The surface covered by this binder is a largely nonpolar stretch of β-sheet, bordered by a cysteine-bearing loop and a small cluster of charged residues. It belongs to a bacterial protein of the pyridoxamine 5'-phosphate oxidase family, and the binder is a helical miniprotein of 64 residues. None of these binders has been made or assayed, so every structure and effect on binding is a computed prediction.

Target sequence: MEDLPVVSVLDRDECVDRLSAAPLARILVSVRCLPTALPARIRILNREKILIASTDTSILLAAQRHDVLTVQVDGVDEQDHTWSVVASGIAEVAAESEQMNDVLAGAPGFSGQLVSLPMSVVVGQRH

Starting binder: SVEELIDRLIERIESDEYKEPYGKNADKILKGFKKAVKKYGEDNFLEILAMYFYLLSLFAEASQ

In silico complex, binder last:
């Protein structure tokens, strides 16, 4: 018990930097009454929003209904420390201007709408 | 704001789309979620969210 790891809190700029560098994220949703994590490509817009590309209908429905979505990225840094960043917000279907200006809309296999997620909560930890 | 996120989660629990899989347990999920909000407060949204998912999972099993 005395060997519990020390957890460092990442500030917002570091959280956004790590989100910006992530090619893939996990979107936390409830599927058939169970929490699940669905993979999606993301991109950070103006250090304030996450654009999410996914073909999953649960994510698209959440955006149409303005539900809360949560995005998680994690990894291991160069110092061999694990880290995670979690961002939550009220999802929307991305505005037409956001979709026209974003490379995610041109990704291979993508044929749906982008989801826009303002980051109302951003929290990060490093172990 | 965190208040908006919490309100939206409550609206989701109260929606018809959640009532079908949980049935009568939807009220228990809502009651437990509101207790978690009071216990953790707005500064601890991740703990509130973790409790939200825990309650959904717990009562999904109870509703089988």
């Amino acid at each position: 018990m005395e060997d519990l790891p020390v957890v460092s809190v990442l500030d917002r700029d570091e959280c956004v930097d790590r989100l910006s560098a992530a090619p893939l994220a996990r979107i936390l949703v409830s599927v058939r009454c169970l929490p699940t994590a669905l993979p999606a490509r993301i991109r950070i817009l103006n250090r304030e929003k996450i654009l999410i590309a996914s073909t999953d209908t649960s994510i698209l429905l959440a955006a149409q209904r303005h539900d809360v979505l949560t995005v998680q990225v994690d990894g291991v840094d160069e110092q061999d420390h694990t880290w995670s960043v979690v961002a939550s917000g009220i999802a929307e279907v991305a505005a037409e201007s956001e979709q026209m200006n974003d490379v995610l809309a041109g990704a291979p296999g993508f044929s749906g709408q982008l989801v826009s997620l303002p980051m109302s909560v951003v929290v990060g930890q490093r172990h | 704001s965190v208040e908006e996120l919490i309100d939206r989660l409550i609206e989701r629990i109260e929606s018809d789309e959640y009532k079908e899989p949980y049935g009568k347990n939807a009220d228990k999920i809502l009651k437990g979620f509101k207790k978690a909000v009071k216990k953790y407060g707005e500064d601890n949204f991740l703990e509130i969210l973790a409790m939200y998912f825990y309650l959904l999972s717990l009562f999904a099993e109870a509703s089988q």

Binder helix 1 lies over target V68 and I90, helix 2 reaches target C33 and R65, and helix 4 runs from target V123 to P35. Each variant is built on and compared with the current lead, initially the starting binder.

The first edit is L49F, in helix 4, where the leucine rests against target T70. Predicted affinity is essentially unchanged, and the edit is set aside. The phenylalanine keeps T70 and adds target V68, while binder F53 picks up target V29. The site apparently has room for a ring without rewarding it.

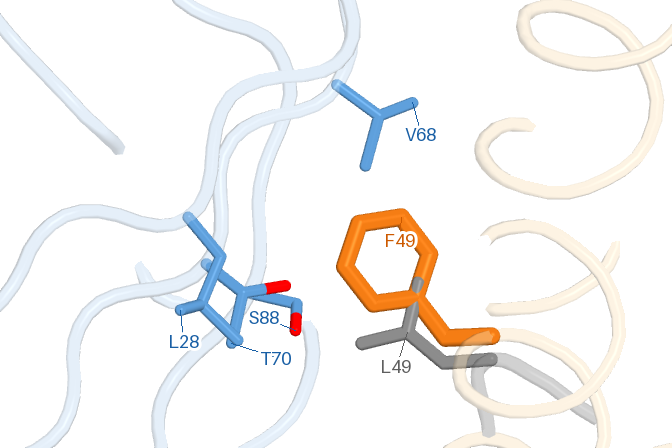
L49F near target V68 and T70, with the old side chain gray, the new one orange and target residues blue. Only one of the repeated predictions is pictured each time, with dashes for its possible hydrogen bonds; the description keeps to bonds found in a majority of the models.

F53W enlarges a helix 4 ring that lies against target L28 and P35. Again predicted affinity holds steady, so the current lead stays. Tryptophan touches the same residues, suggesting that its extra surface finds little to cover.

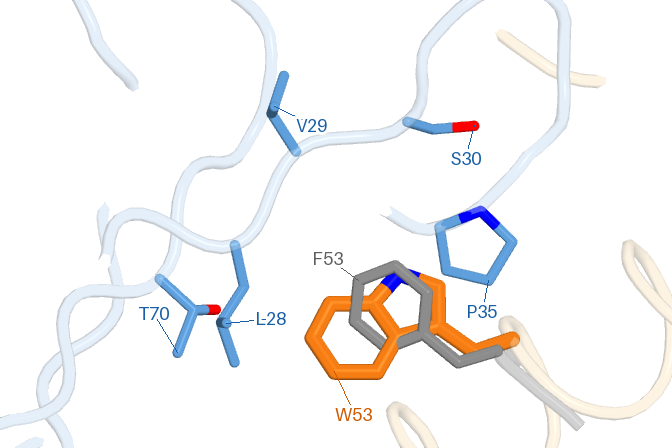
F53W beside target L28 and P35.

F45Q replaces a helix 4 phenylalanine that contacts target S88 and V121. Predicted affinity decreases, and the edit is dropped. The variant cannot be placed reliably on the target, so its contacts are unknown, but a polar amide is probably a poor substitute for a ring against valine.

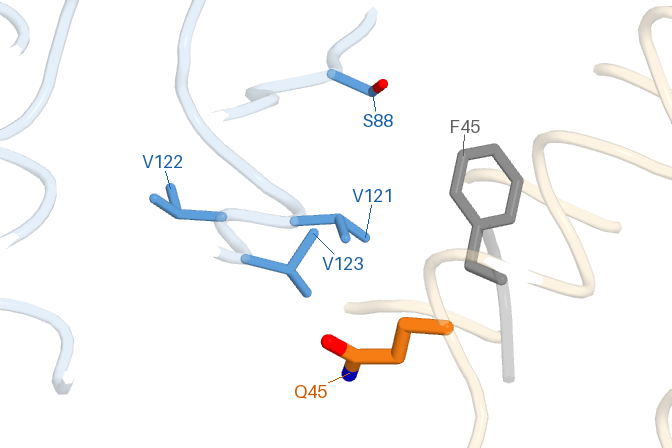
F45Q with target S88, V121 and V123.

In helix 2, P21F changes a proline that touches target C33. Predicted affinity increases sharply, and this variant becomes the current lead. The phenylalanine covers both C33 and L34 of the target loop. Binder E17 and Y18 now also meet C33, and binder L56 meets target P35. The ring likely buries more nonpolar surface, and removing proline may help the helix settle against the loop.

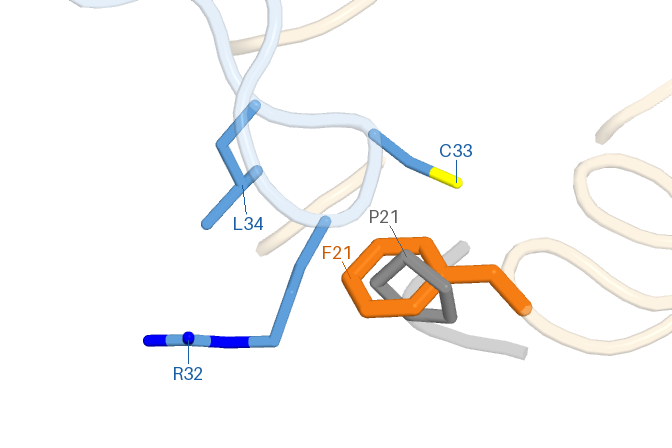
P21F at the target loop of R32, C33 and L34.

L56R puts a charge in helix 4, in place of the leucine lying on target P35. The result is a decrease in predicted affinity, so leucine stays. Arginine keeps P35 and forms hydrogen bonds to target S30 and the C33 backbone. These may not repay the cost of crowding the loop and drawing a charged group out of water.

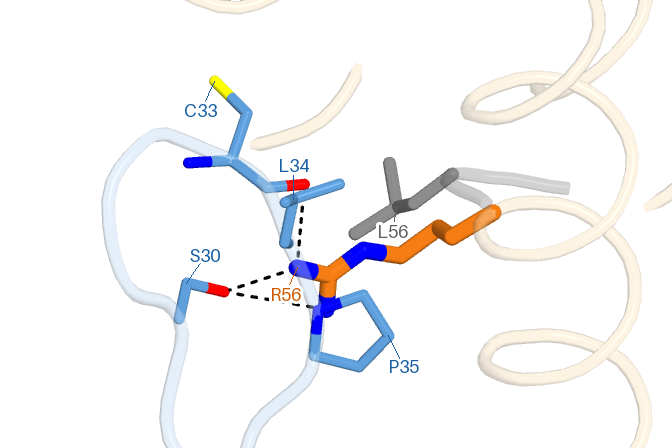
L56R with target S30, C33 and P35.

R8E reverses a charge in helix 1, where the arginine hydrogen-bonds to the backbone of target H66 and lies across target V68 and I90. Predicted affinity decreases steeply, and the edit is discarded. No dependable binding geometry emerges. Glutamate cannot donate a hydrogen bond to a backbone carbonyl, and nearby target D67 may repel it.

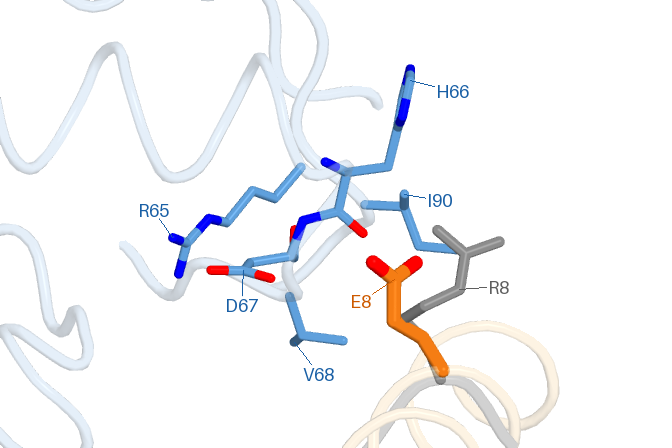
R8E, overlaid on the earlier design's pose, near target H66, D67, V68 and I90.

F45Q is now made in the binder carrying F21, where F45 still contacts target S88 and V121. This time the decrease in predicted affinity is large, and F45 is retained. The placement is again uncertain. A better fit at the loop apparently cannot replace nonpolar cover on the sheet.

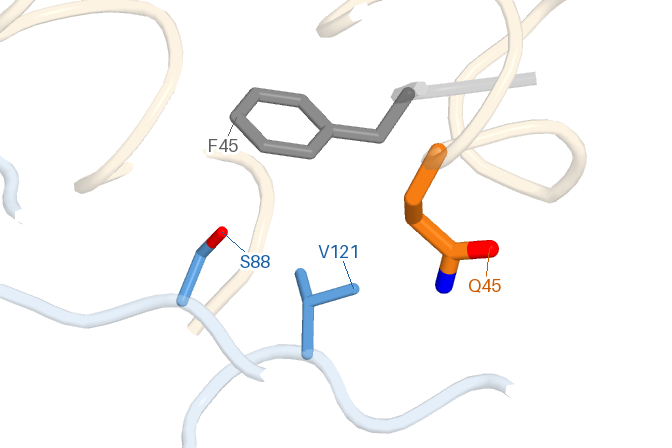
F45Q beside target S88 and V121.

The next variant combines E17V and A60V. In helix 2, E17 touches target C33 and forms a salt bridge with target R65, while A60 in helix 4 only grazes target L34. Together they bring a large decrease in predicted affinity, and neither is kept. The modelled complex is too uncertain to read. Valine cannot make the salt bridge, and it might crowd the loop at position 60, but the effects cannot be separated.

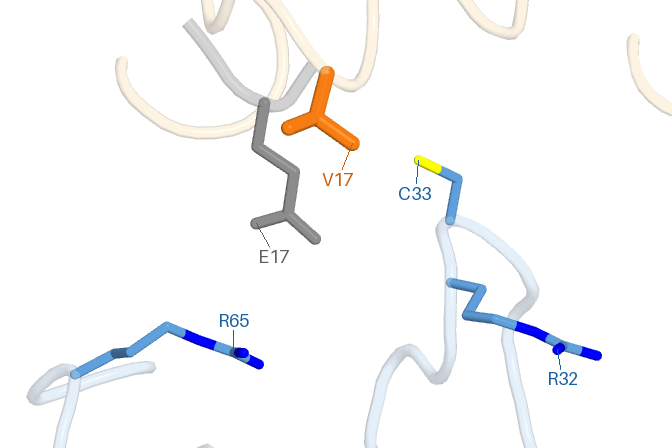
E17V near target R32, C33 and R65.

L46Y alters a helix 4 leucine that sits on target V86 and V123. Predicted affinity hardly moves, leaving the current lead in place. Tyrosine keeps those contacts, adds target V121 and hydrogen-bonds to the side chain and backbone of target S88. However, binder F45 loses S88, so the gain may be offset at a neighbor's expense.

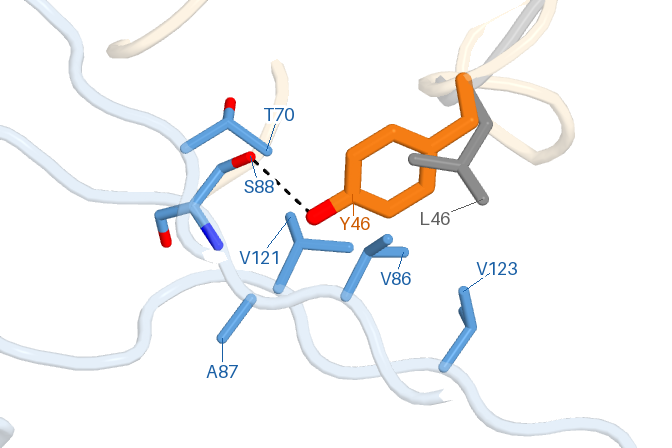
L46Y among target V86, S88, V121 and V123.

L9D swaps out a helix 1 leucine in contact with target V68. A large decrease in predicted affinity follows, and the edit is dropped. The model finds no trustworthy arrangement for the pair. A carboxylate pressed against valine would lose water without gaining a partner, and aspartate may also weaken the helix.

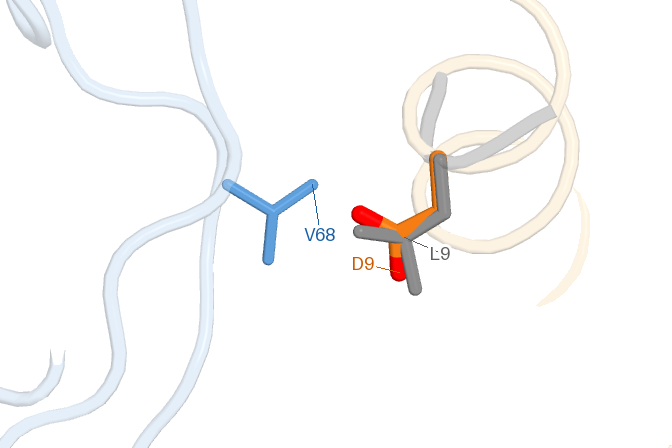
L9D opposite target V68.

R8K and E17M come together, replacing the arginine bonded to the target H66 backbone and the glutamate paired with target R65. Predicted affinity decreases, so both original residues remain. Lysine still lies on target V68 and I90, and methionine on target C33, but the hydrogen bond and salt bridge are gone. Either loss could be responsible.

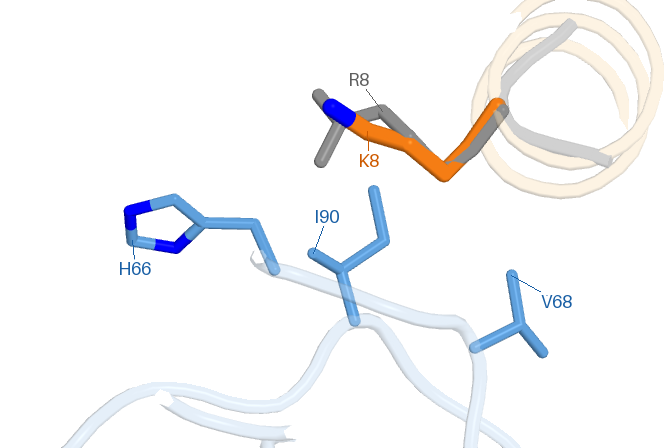
R8K with target H66, V68 and I90.

F21T changes the helix 2 ring that covers target C33 and L34. With threonine, predicted affinity decreases, and F21 stays. The smaller side chain touches only C33, and binder L5 loses target V121. Like proline, threonine falls short of L34, supporting the idea that reach across this loop matters.

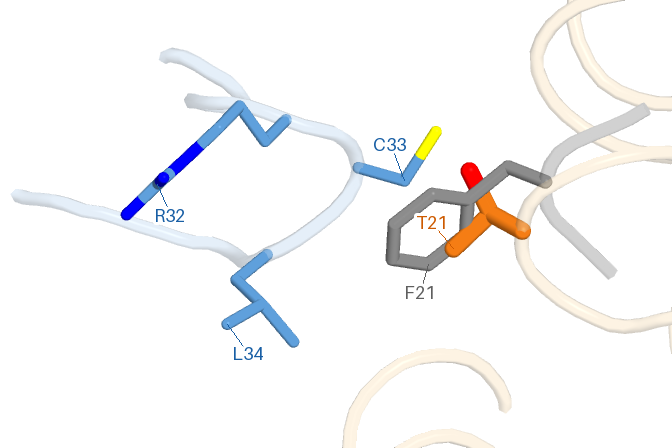
F21T beside target C33 and L34.

Another variant pairs E3K with F53E. In helix 1, E3 has no lasting contact with the target, while F53 rests on target L28 and P35. Predicted affinity increases, and both edits pass into the current lead. K3 also stays clear of the target, and E53 keeps P35 but gives up L28. These contacts do not explain the gain, and neither edit can be credited alone.

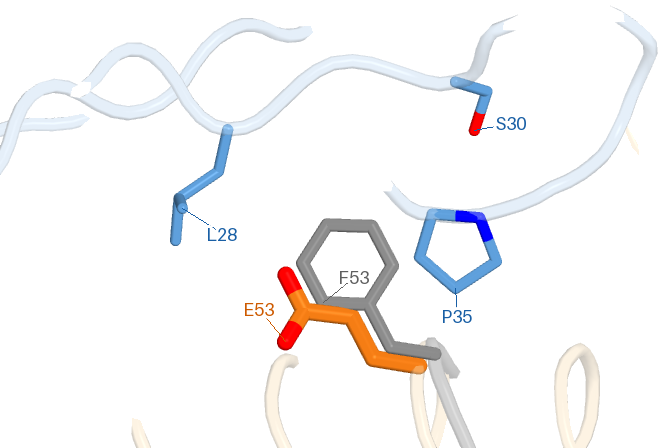
F53E near target L28, S30 and P35.

R12N replaces a helix 1 arginine that forms a salt bridge with target D67 but also sits near the positive charge of target R65. There is an increase in predicted affinity, making this the current lead. Asparagine hydrogen-bonds to D67. Binder R8 gains contact with D67 and a hydrogen bond to the R65 backbone, although binder E4 loses target I90. A shorter, neutral residue probably relieves repulsion and leaves R8 more room.

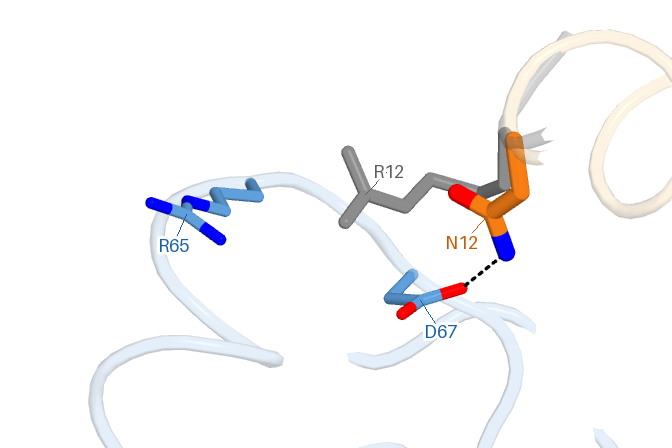
R12N with target R65 and D67.

E53G removes the helix 4 side chain resting on target P35. Predicted affinity decreases, and glutamate is retained. Glycine scarcely reaches P35, which phenylalanine, tryptophan and glutamate all cover. That lost contact, glycine's tendency to loosen helices, or both could account for the result.

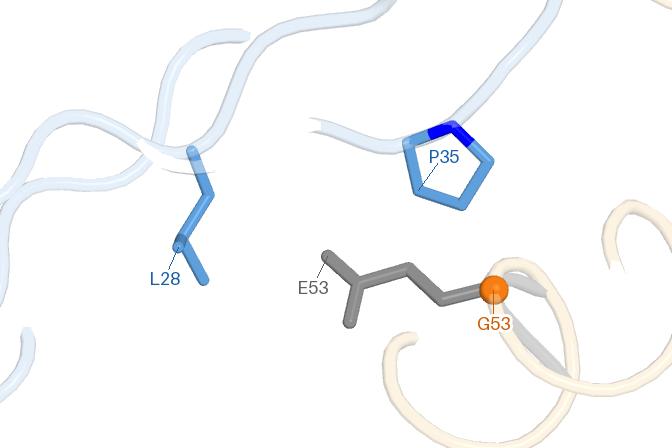
E53G near target L28 and P35.

R8Y replaces an arginine that now hydrogen-bonds to the backbone of target R65 and H66 and also touches target D67, V68 and I90. The variant shows a large decrease in predicted affinity and is set aside. Tyrosine keeps only V68. Binder L5 loses target I90 and S120, and binder L9 loses target V68, suggesting that arginine's long, hydrogen-bonding side chain helps seat the whole helix.

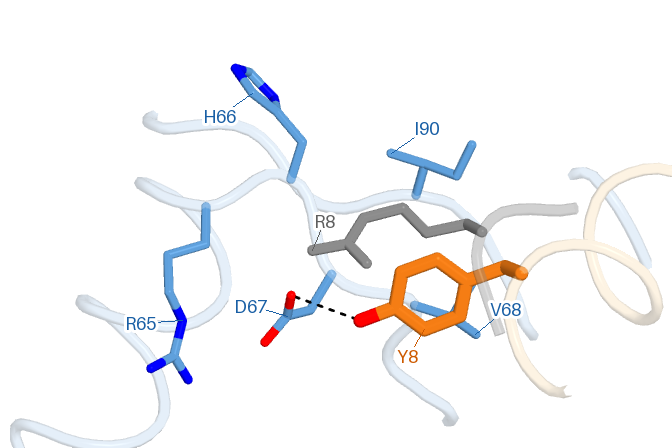
R8Y with target R65, H66, D67, V68 and I90.

L56W puts a bulky ring in place of the helix 4 leucine on target P35. Predicted affinity decreases markedly, so the current lead stands. Tryptophan touches target S30, C33, L34 and P35 and hydrogen-bonds to the C33 backbone. Elsewhere, binder R8 gains a salt bridge with target D67 but loses I90, binder N12 loses its bond to D67, and binder E53 leaves P35. As with arginine here, a larger side chain adds local contacts but may wedge the binder out of its best fit.

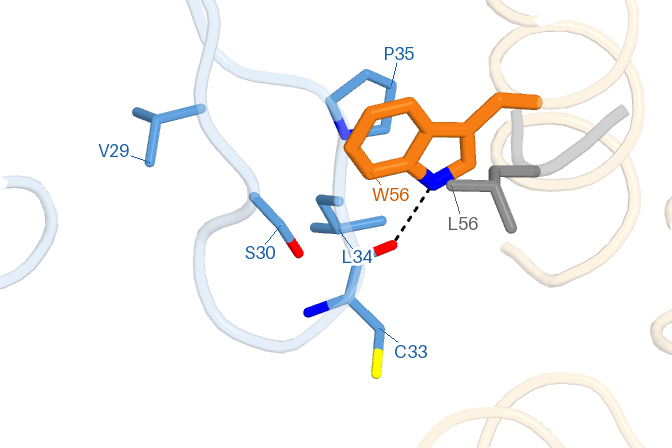
L56W against target S30, C33, L34 and P35.

The best design overall is the R12N variant, which also carries E3K, P21F and F53E. Its predicted affinity is far higher than the starting binder's, and its interface is modelled with confidence.

Final binder: SVKELIDRLIENIESDEYKEFYGKNADKILKGFKKAVKKYGEDNFLEILAMYEYLLSLFAEASQ

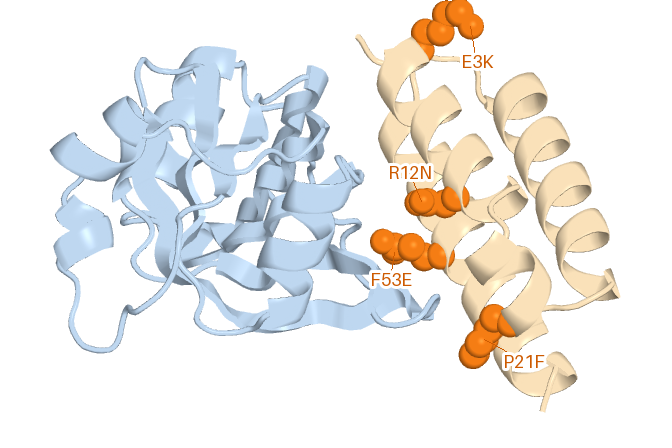
The final complex, with the target pale blue, the binder pale orange and side chains that differ from the start as orange spheres.

On the target's sheet, the predictions favor nonpolar cover: binder L9 on V68 and binder F45 on S88 and V121, supported by binder L5, L46 and L49. Aspartate at 9 and glutamine at 45 fare poorly, while aromatic rings at 46 and 49 add no predicted affinity.

At the target's loop, they favor a large hydrophobic residue at binder position 21 that spans C33 and L34, alongside binder Y18 and Y22, which hydrogen-bond to S30 and the C33 backbone. Target P35 is best met by leucine at 56, avoiding arginine and tryptophan, and by a side chain at 53, which need not be aromatic.

At the charged cluster, they favor arginine at binder position 8 to engage the backbone of target R65 and H66, with glutamate and tyrosine especially poor replacements. Neutral asparagine at 12 suits target D67 without putting a positive charge beside R65. Glutamate at 17, paired with R65, seems worth keeping, though it was never changed alone.